# A nanobody against the helical face of a tail assembly chaperone

A tyrosine stood near the middle of this site, offering a ring to pack against and a hydroxyl for hydrogen bonds. It belonged to a helical surface of the target, a tail assembly chaperone from Alphaproteobacteria (possibly just one domain of it).

Target sequence: MSSTKRIVLPPTHDVETVPFADGEEAWFWFSRCQLMRMDGARFVAGMVETPRPCDPDDVYRAVMDIYRQRLIGNPHLQVLGSYGEKLTPPDEYMREEQKDASLWRDALGRLAVALQKKGIVCKEEKRDE

Starting nanobody: QVQLVESGGGLVQAGGSLRLSCAASGRLAFFYTMAWFRQAPGKEREFVAAVDGVYFGSYADSVKGRFTISRDNAKNTVFLQMNSLKPEDTAVYYCAAGFGFGGFFDWEDVVYWGQGTQVTVSS

Residues were numbered sequentially along each chain, without an antibody numbering scheme. All structures and effects on binding came from computer predictions, and none was measured.

That tyrosine, target Y60, was met by the binder's F31 in CDR1, G53 and V54 in CDR2, and F101 in CDR3. Each candidate below carried mutations in the binder and was compared with the template, the best design up to that point.

## CDR3 and CDR2 around target Y60

The first candidate, F101L, came out level with the template in the prediction. The CDR3 phenylalanine had rested on target Y60 and M64, whereas leucine lay against D57, Y60 and R61, and binder V54 lost target R37. An aromatic ring seemed dispensable here when another sizeable hydrophobic group took its place. The template kept F101.

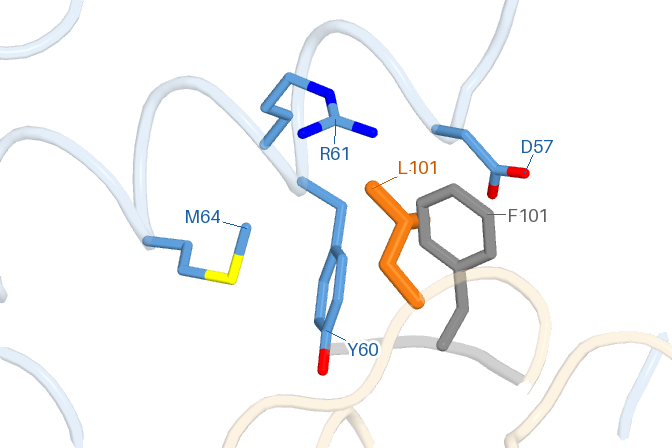
F101L near target D57, Y60, R61 and M64, with the old binder laid onto the new pose (old side chain gray, new one orange, target residues blue). Only one of the repeated predictions is pictured each time, with dashes for its possible hydrogen bonds; only those that persist from model to model count as bonds in the text.

For D109K+V111T, later in CDR3, the predicted effect was negative. D109 had made no lasting contact, and lysine only grazed target Y67, while threonine gave up valine's light touch on N74. Binder V54 and F99 also lost target R37 and Y67, respectively. The charge reversal and added polarity may have disturbed the loop, but their effects could not be separated.

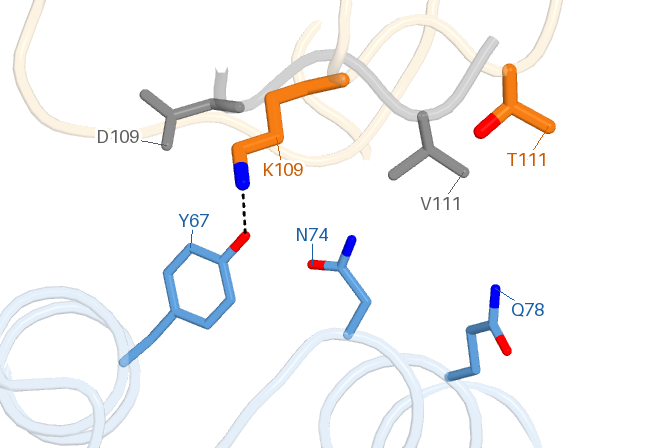
D109K+V111T with target Y67, N74 and Q78.

V54Y+Y55G, in CDR2, was expected to hurt greatly. Valine had fitted among target F30, R37, D57 and Y60, and tyrosine had leaned on R37. The candidate could not be placed reliably on the target. Crowding at position 54, removal of the ring at 55, or both could have been responsible.

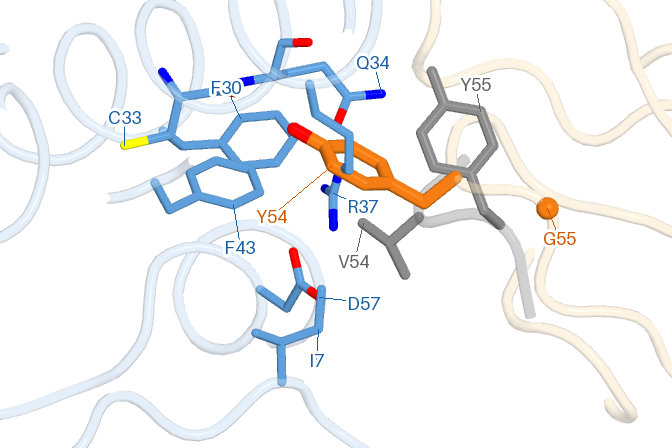
V54Y+Y55G laid onto the earlier design's pose, near target F30, Q34, R37 and D57.

F99Y came out far behind in the prediction. This CDR3 phenylalanine had packed against target Y67, N74 and L77. Tyrosine kept the latter two and formed a hydrogen bond with Q78, but left Y67, while binder V54 lost target R37. In this template, the new bond apparently did not make up for the lost packing.

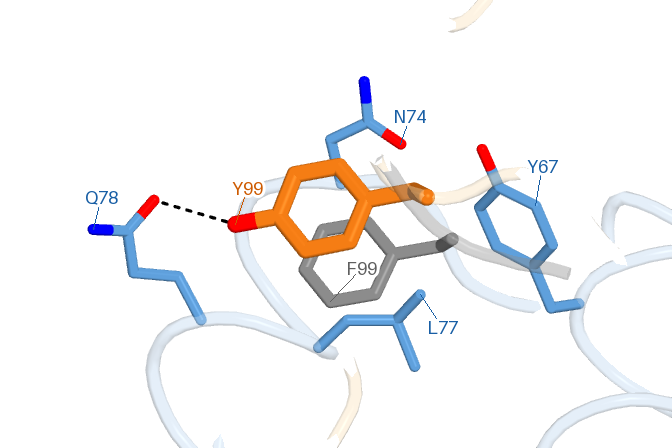
F99Y with target Y67, N74, L77 and Q78.

## CDR1 and its neighbouring loops

The predicted effect of L28K, in CDR1, was negative. Leucine had no stable contact with the target, and lysine merely brushed E85, while binder F31 lost target L80. Placing a positive charge near an acid did not produce a salt bridge, and leucine may have been supporting the loop's shape.

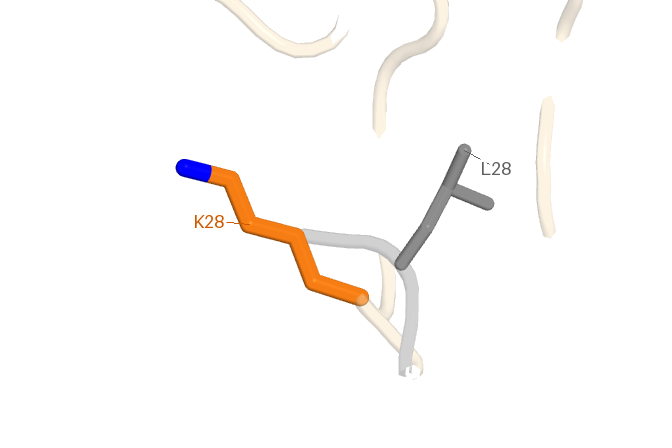
L28K, with no target residue close enough to be drawn.

F30I+F99V was expected to hurt severely. Binder F30 had covered target F30, S31, Q34, L35, M38, G84 and E85, with a backbone hydrogen bond to Q34, while F99 had occupied the Y67 patch. With both rings replaced by smaller, branched side chains, no dependable binding position emerged. Hydrophobicity alone was apparently insufficient in at least one of these places.

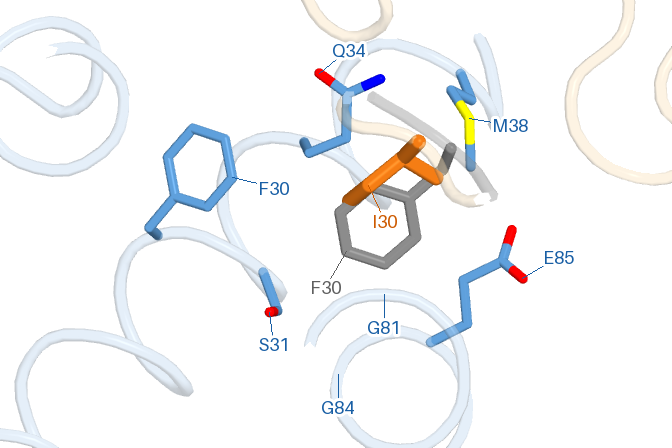
F30I with target F30, S31, Q34, M38, G81, G84 and E85.

With S58M+G100A, the predicted effect was neutral. Position 58, in CDR2, stayed clear of the target with either side chain. In CDR3, G100 had skimmed target Y60 and M64, and alanine made a backbone hydrogen bond to Y60. There seemed to be room for a methyl group, but the pair brought no net gain and was not kept.

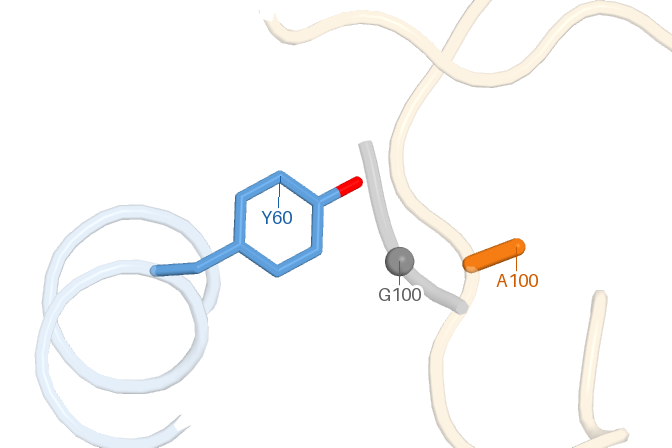
G100A beside target Y60, with the old binder laid onto the new pose.

F31P had a strongly negative predicted effect. The CDR1 phenylalanine had nestled among target W27, Y60, M64, L77, L80 and G81, a largely hydrophobic pocket well suited to a ring. The proline candidate had no reliable placement. Proline both removes that ring and restricts the backbone, so lost packing and a distorted loop were each plausible causes.

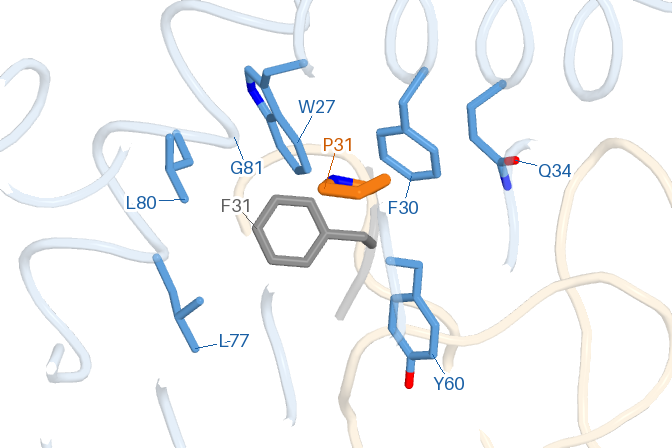
F31P with target W27, F30, Q34, Y60, L77, L80 and G81.

## Glycines in CDR3 and CDR2

G102A came out ahead in the prediction and became the template. Neither glycine nor alanine at this CDR3 position held a contact with the target, but the adjacent F101 gained packing against target D57. Alanine allows fewer backbone conformations than glycine, so it may have steadied the loop and helped to position its neighbour.

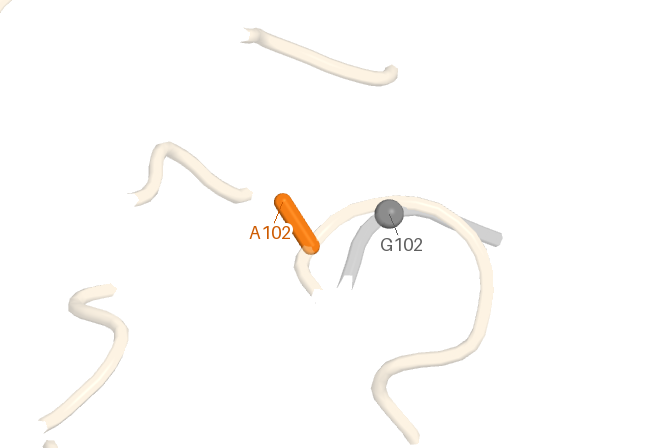
G102A, with the old binder laid onto the new pose and no target residue close enough to be drawn.

G53L, in CDR2, was expected to hurt badly. In the new template, G53 only grazed target M38, although in the starting design its backbone had hydrogen-bonded to Q34 and Y60. With leucine, the model found no convincing arrangement of the complex. A backbone that approaches the target this closely may leave little space for a side chain.

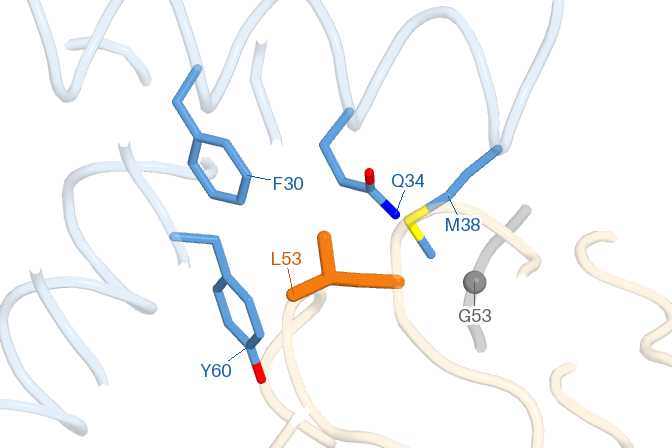
G53L with target F30, Q34, M38 and Y60.

G53W, at the same position, fell far behind in the prediction. Tryptophan packed against target Q34, M38 and Y60 and hydrogen-bonded to Q34, and binder Y112 gained a hydrogen bond to target Q78. In CDR1, however, R27 lost its salt bridge with target E85, F30 lost L35, and F31 lost L80. As with leucine, bulk seemed poorly accommodated, here making local contacts at the expense of another loop.

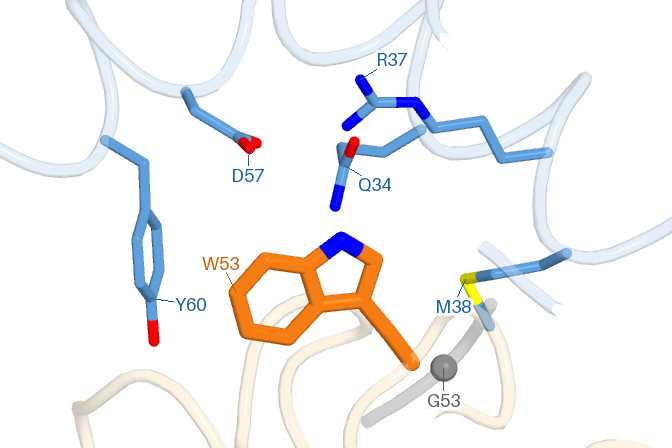
G53W with target Q34, R37, M38, D57 and Y60.

## The CDR1 aromatics and the edge at target E85

The predicted effect of F30I+F31N was large and negative. In the template, binder F30 spread from target Q34 and M38 across to G84 and E85, while F31 filled the pocket by W27 and L77 and made a backbone hydrogen bond to Y60. The candidate had no trustworthy placement. Isoleucine offered less surface, and polar asparagine was probably a poor match for the pocket, though neither was tested alone.

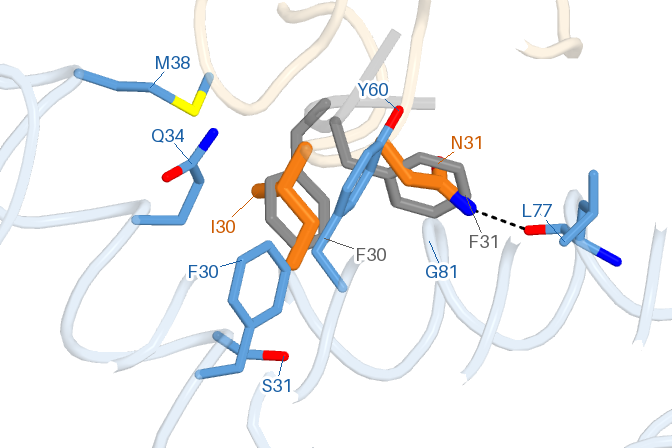
F30I+F31N with target F30, S31, Q34, M38, Y60, L77 and G81.

R27D+G100W ended far behind the template in the prediction. In CDR1, R27 had formed a salt bridge with target E85 and a backbone hydrogen bond to Q78, while G100's backbone had bonded to Y60. The modelled complex became unreliable. Aspartate could have repelled E85, and tryptophan could have crowded CDR3's approach to Y60.

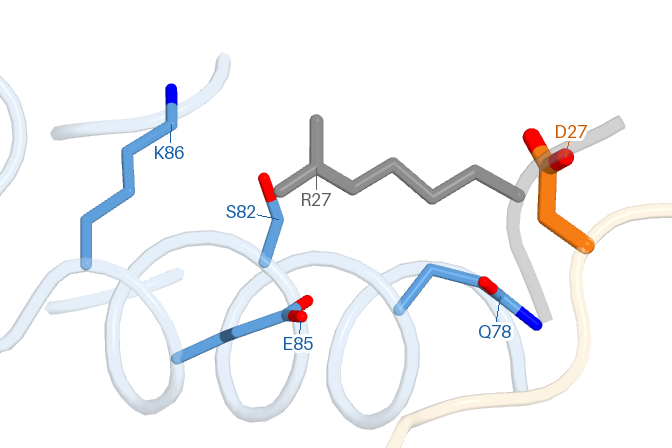
R27D with target Q78, S82, E85 and K86.

F30I+F101A was also expected to hurt heavily. It shrank the ring covering the target's Q34 and M38 patch and removed the one lying over D57, Y60, R61 and M64, leaving no credible binding position. Every candidate containing F30I had fared this way, which cast suspicion on it, but each had also lost a second phenylalanine.

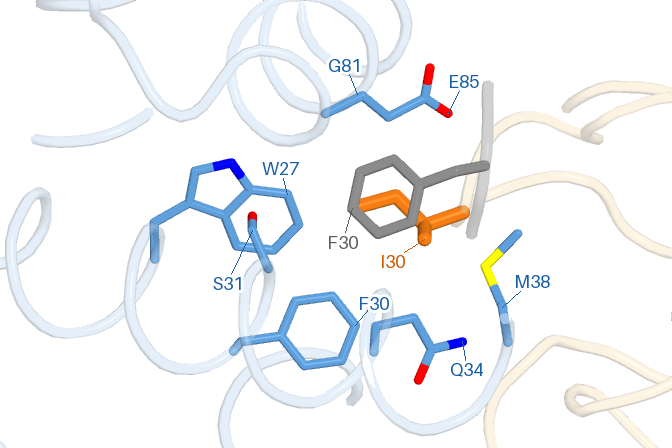
F30I with target W27, F30, S31, Q34, M38, G81 and E85.

## The target helix from D57 to R68

For V54I+F99Y, the predicted effect was positive, and this candidate became the template. V54 had been touching only target R37, whereas the longer isoleucine packed against D57, Y60 and R61. F99 had lain along target Y60, V63, M64, Y67 and L77, and tyrosine settled on Y67, N74 and L77.

The whole binder shifted. The backbones of its F30 and G53 gained hydrogen bonds to target Q34, and F31 reached M64, while backbone bonds from R27 to target Q78 and from F31 and G100 to Y60 disappeared. F99Y alone had done poorly in the starting design, but here it kept its Y67 contact. Its effect probably depended on the surrounding residues, and neither mutation could be credited alone.

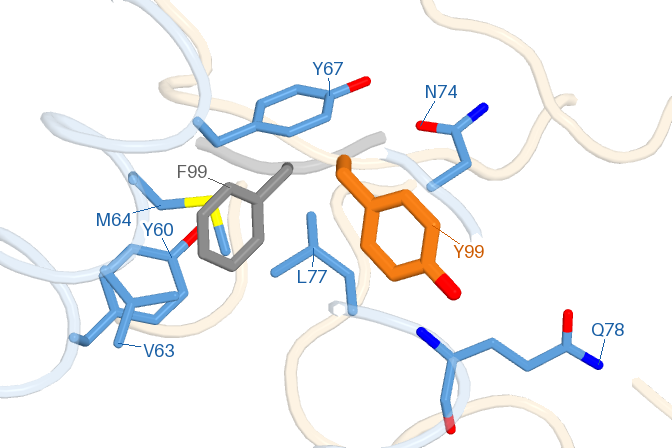
F99Y with target Y60, V63, M64, Y67, N74, L77 and Q78.

G100T+A102E came out far behind in the prediction. G100 had lightly touched target Y60 and M64, and threonine made a backbone hydrogen bond to Y60. Glutamate, replacing an alanine without lasting contacts, formed a salt bridge with target R61. Meanwhile, binder I54 lost its packing on R61, F101 lost D65, and F30 lost its bond to Q34. The new polar interactions seemed to compete with the existing fit.

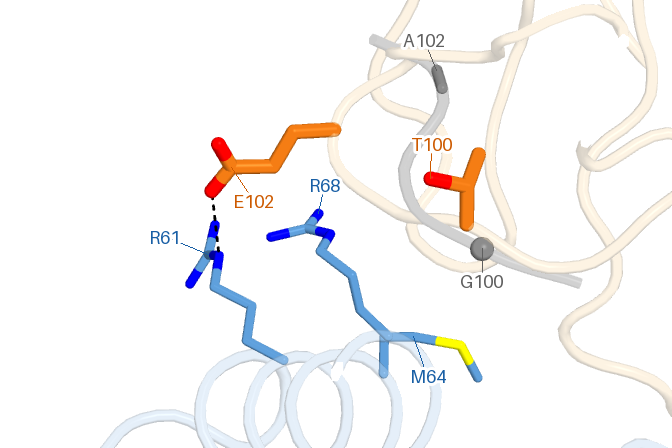
G100T+A102E with target R61, M64 and R68.

## The whole interface

The best design overall carried V54I+F99Y+G102A. It came out ahead of the starting nanobody in the prediction, with moderate confidence in the modelled interface.

Final nanobody: QVQLVESGGGLVQAGGSLRLSCAASGRLAFFYTMAWFRQAPGKEREFVAAVDGIYFGSYADSVKGRFTISRDNAKNTVFLQMNSLKPEDTAVYYCAAGYGFAGFFDWEDVVYWGQGTQVTVSS

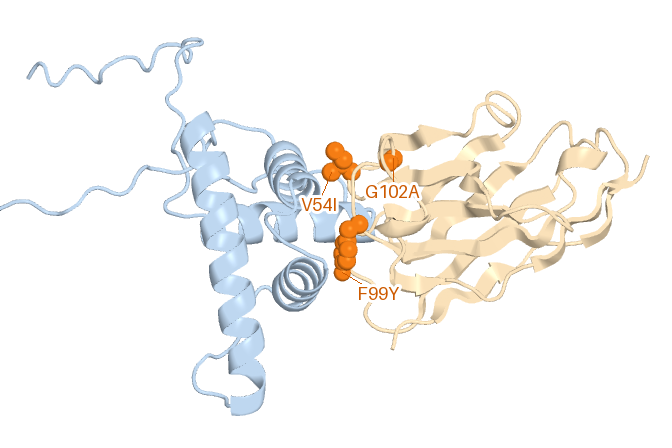
The final complex, with the target pale blue, the binder pale orange and the side chains changed by V54I+F99Y+G102A as orange spheres.

The predictions favored broad aromatic packing from CDR1, with binder F30 across target Q34, L35 and M38, and F31 in the pocket bounded by W27, Y60, M64 and L77. In CDR2, they favored glycine at 53, whose backbone bonded to target Q34 and Y60, followed by a branched hydrophobic residue at 54. Binder Y55 on target R37, and framework N73 and A74 at M38, completed that side.

In CDR3, the favored pattern was a ring at 99 that stayed against target Y67 and L77, glycine or alanine at 100, phenylalanine or leucine at 101, and alanine at 102, with F104 resting on target R68. The predictions argued against bulk at 53, proline at 31, lysine at 28, combined losses of the interface rings, and new hydrogen bonds or salt bridges that came at the cost of established packing.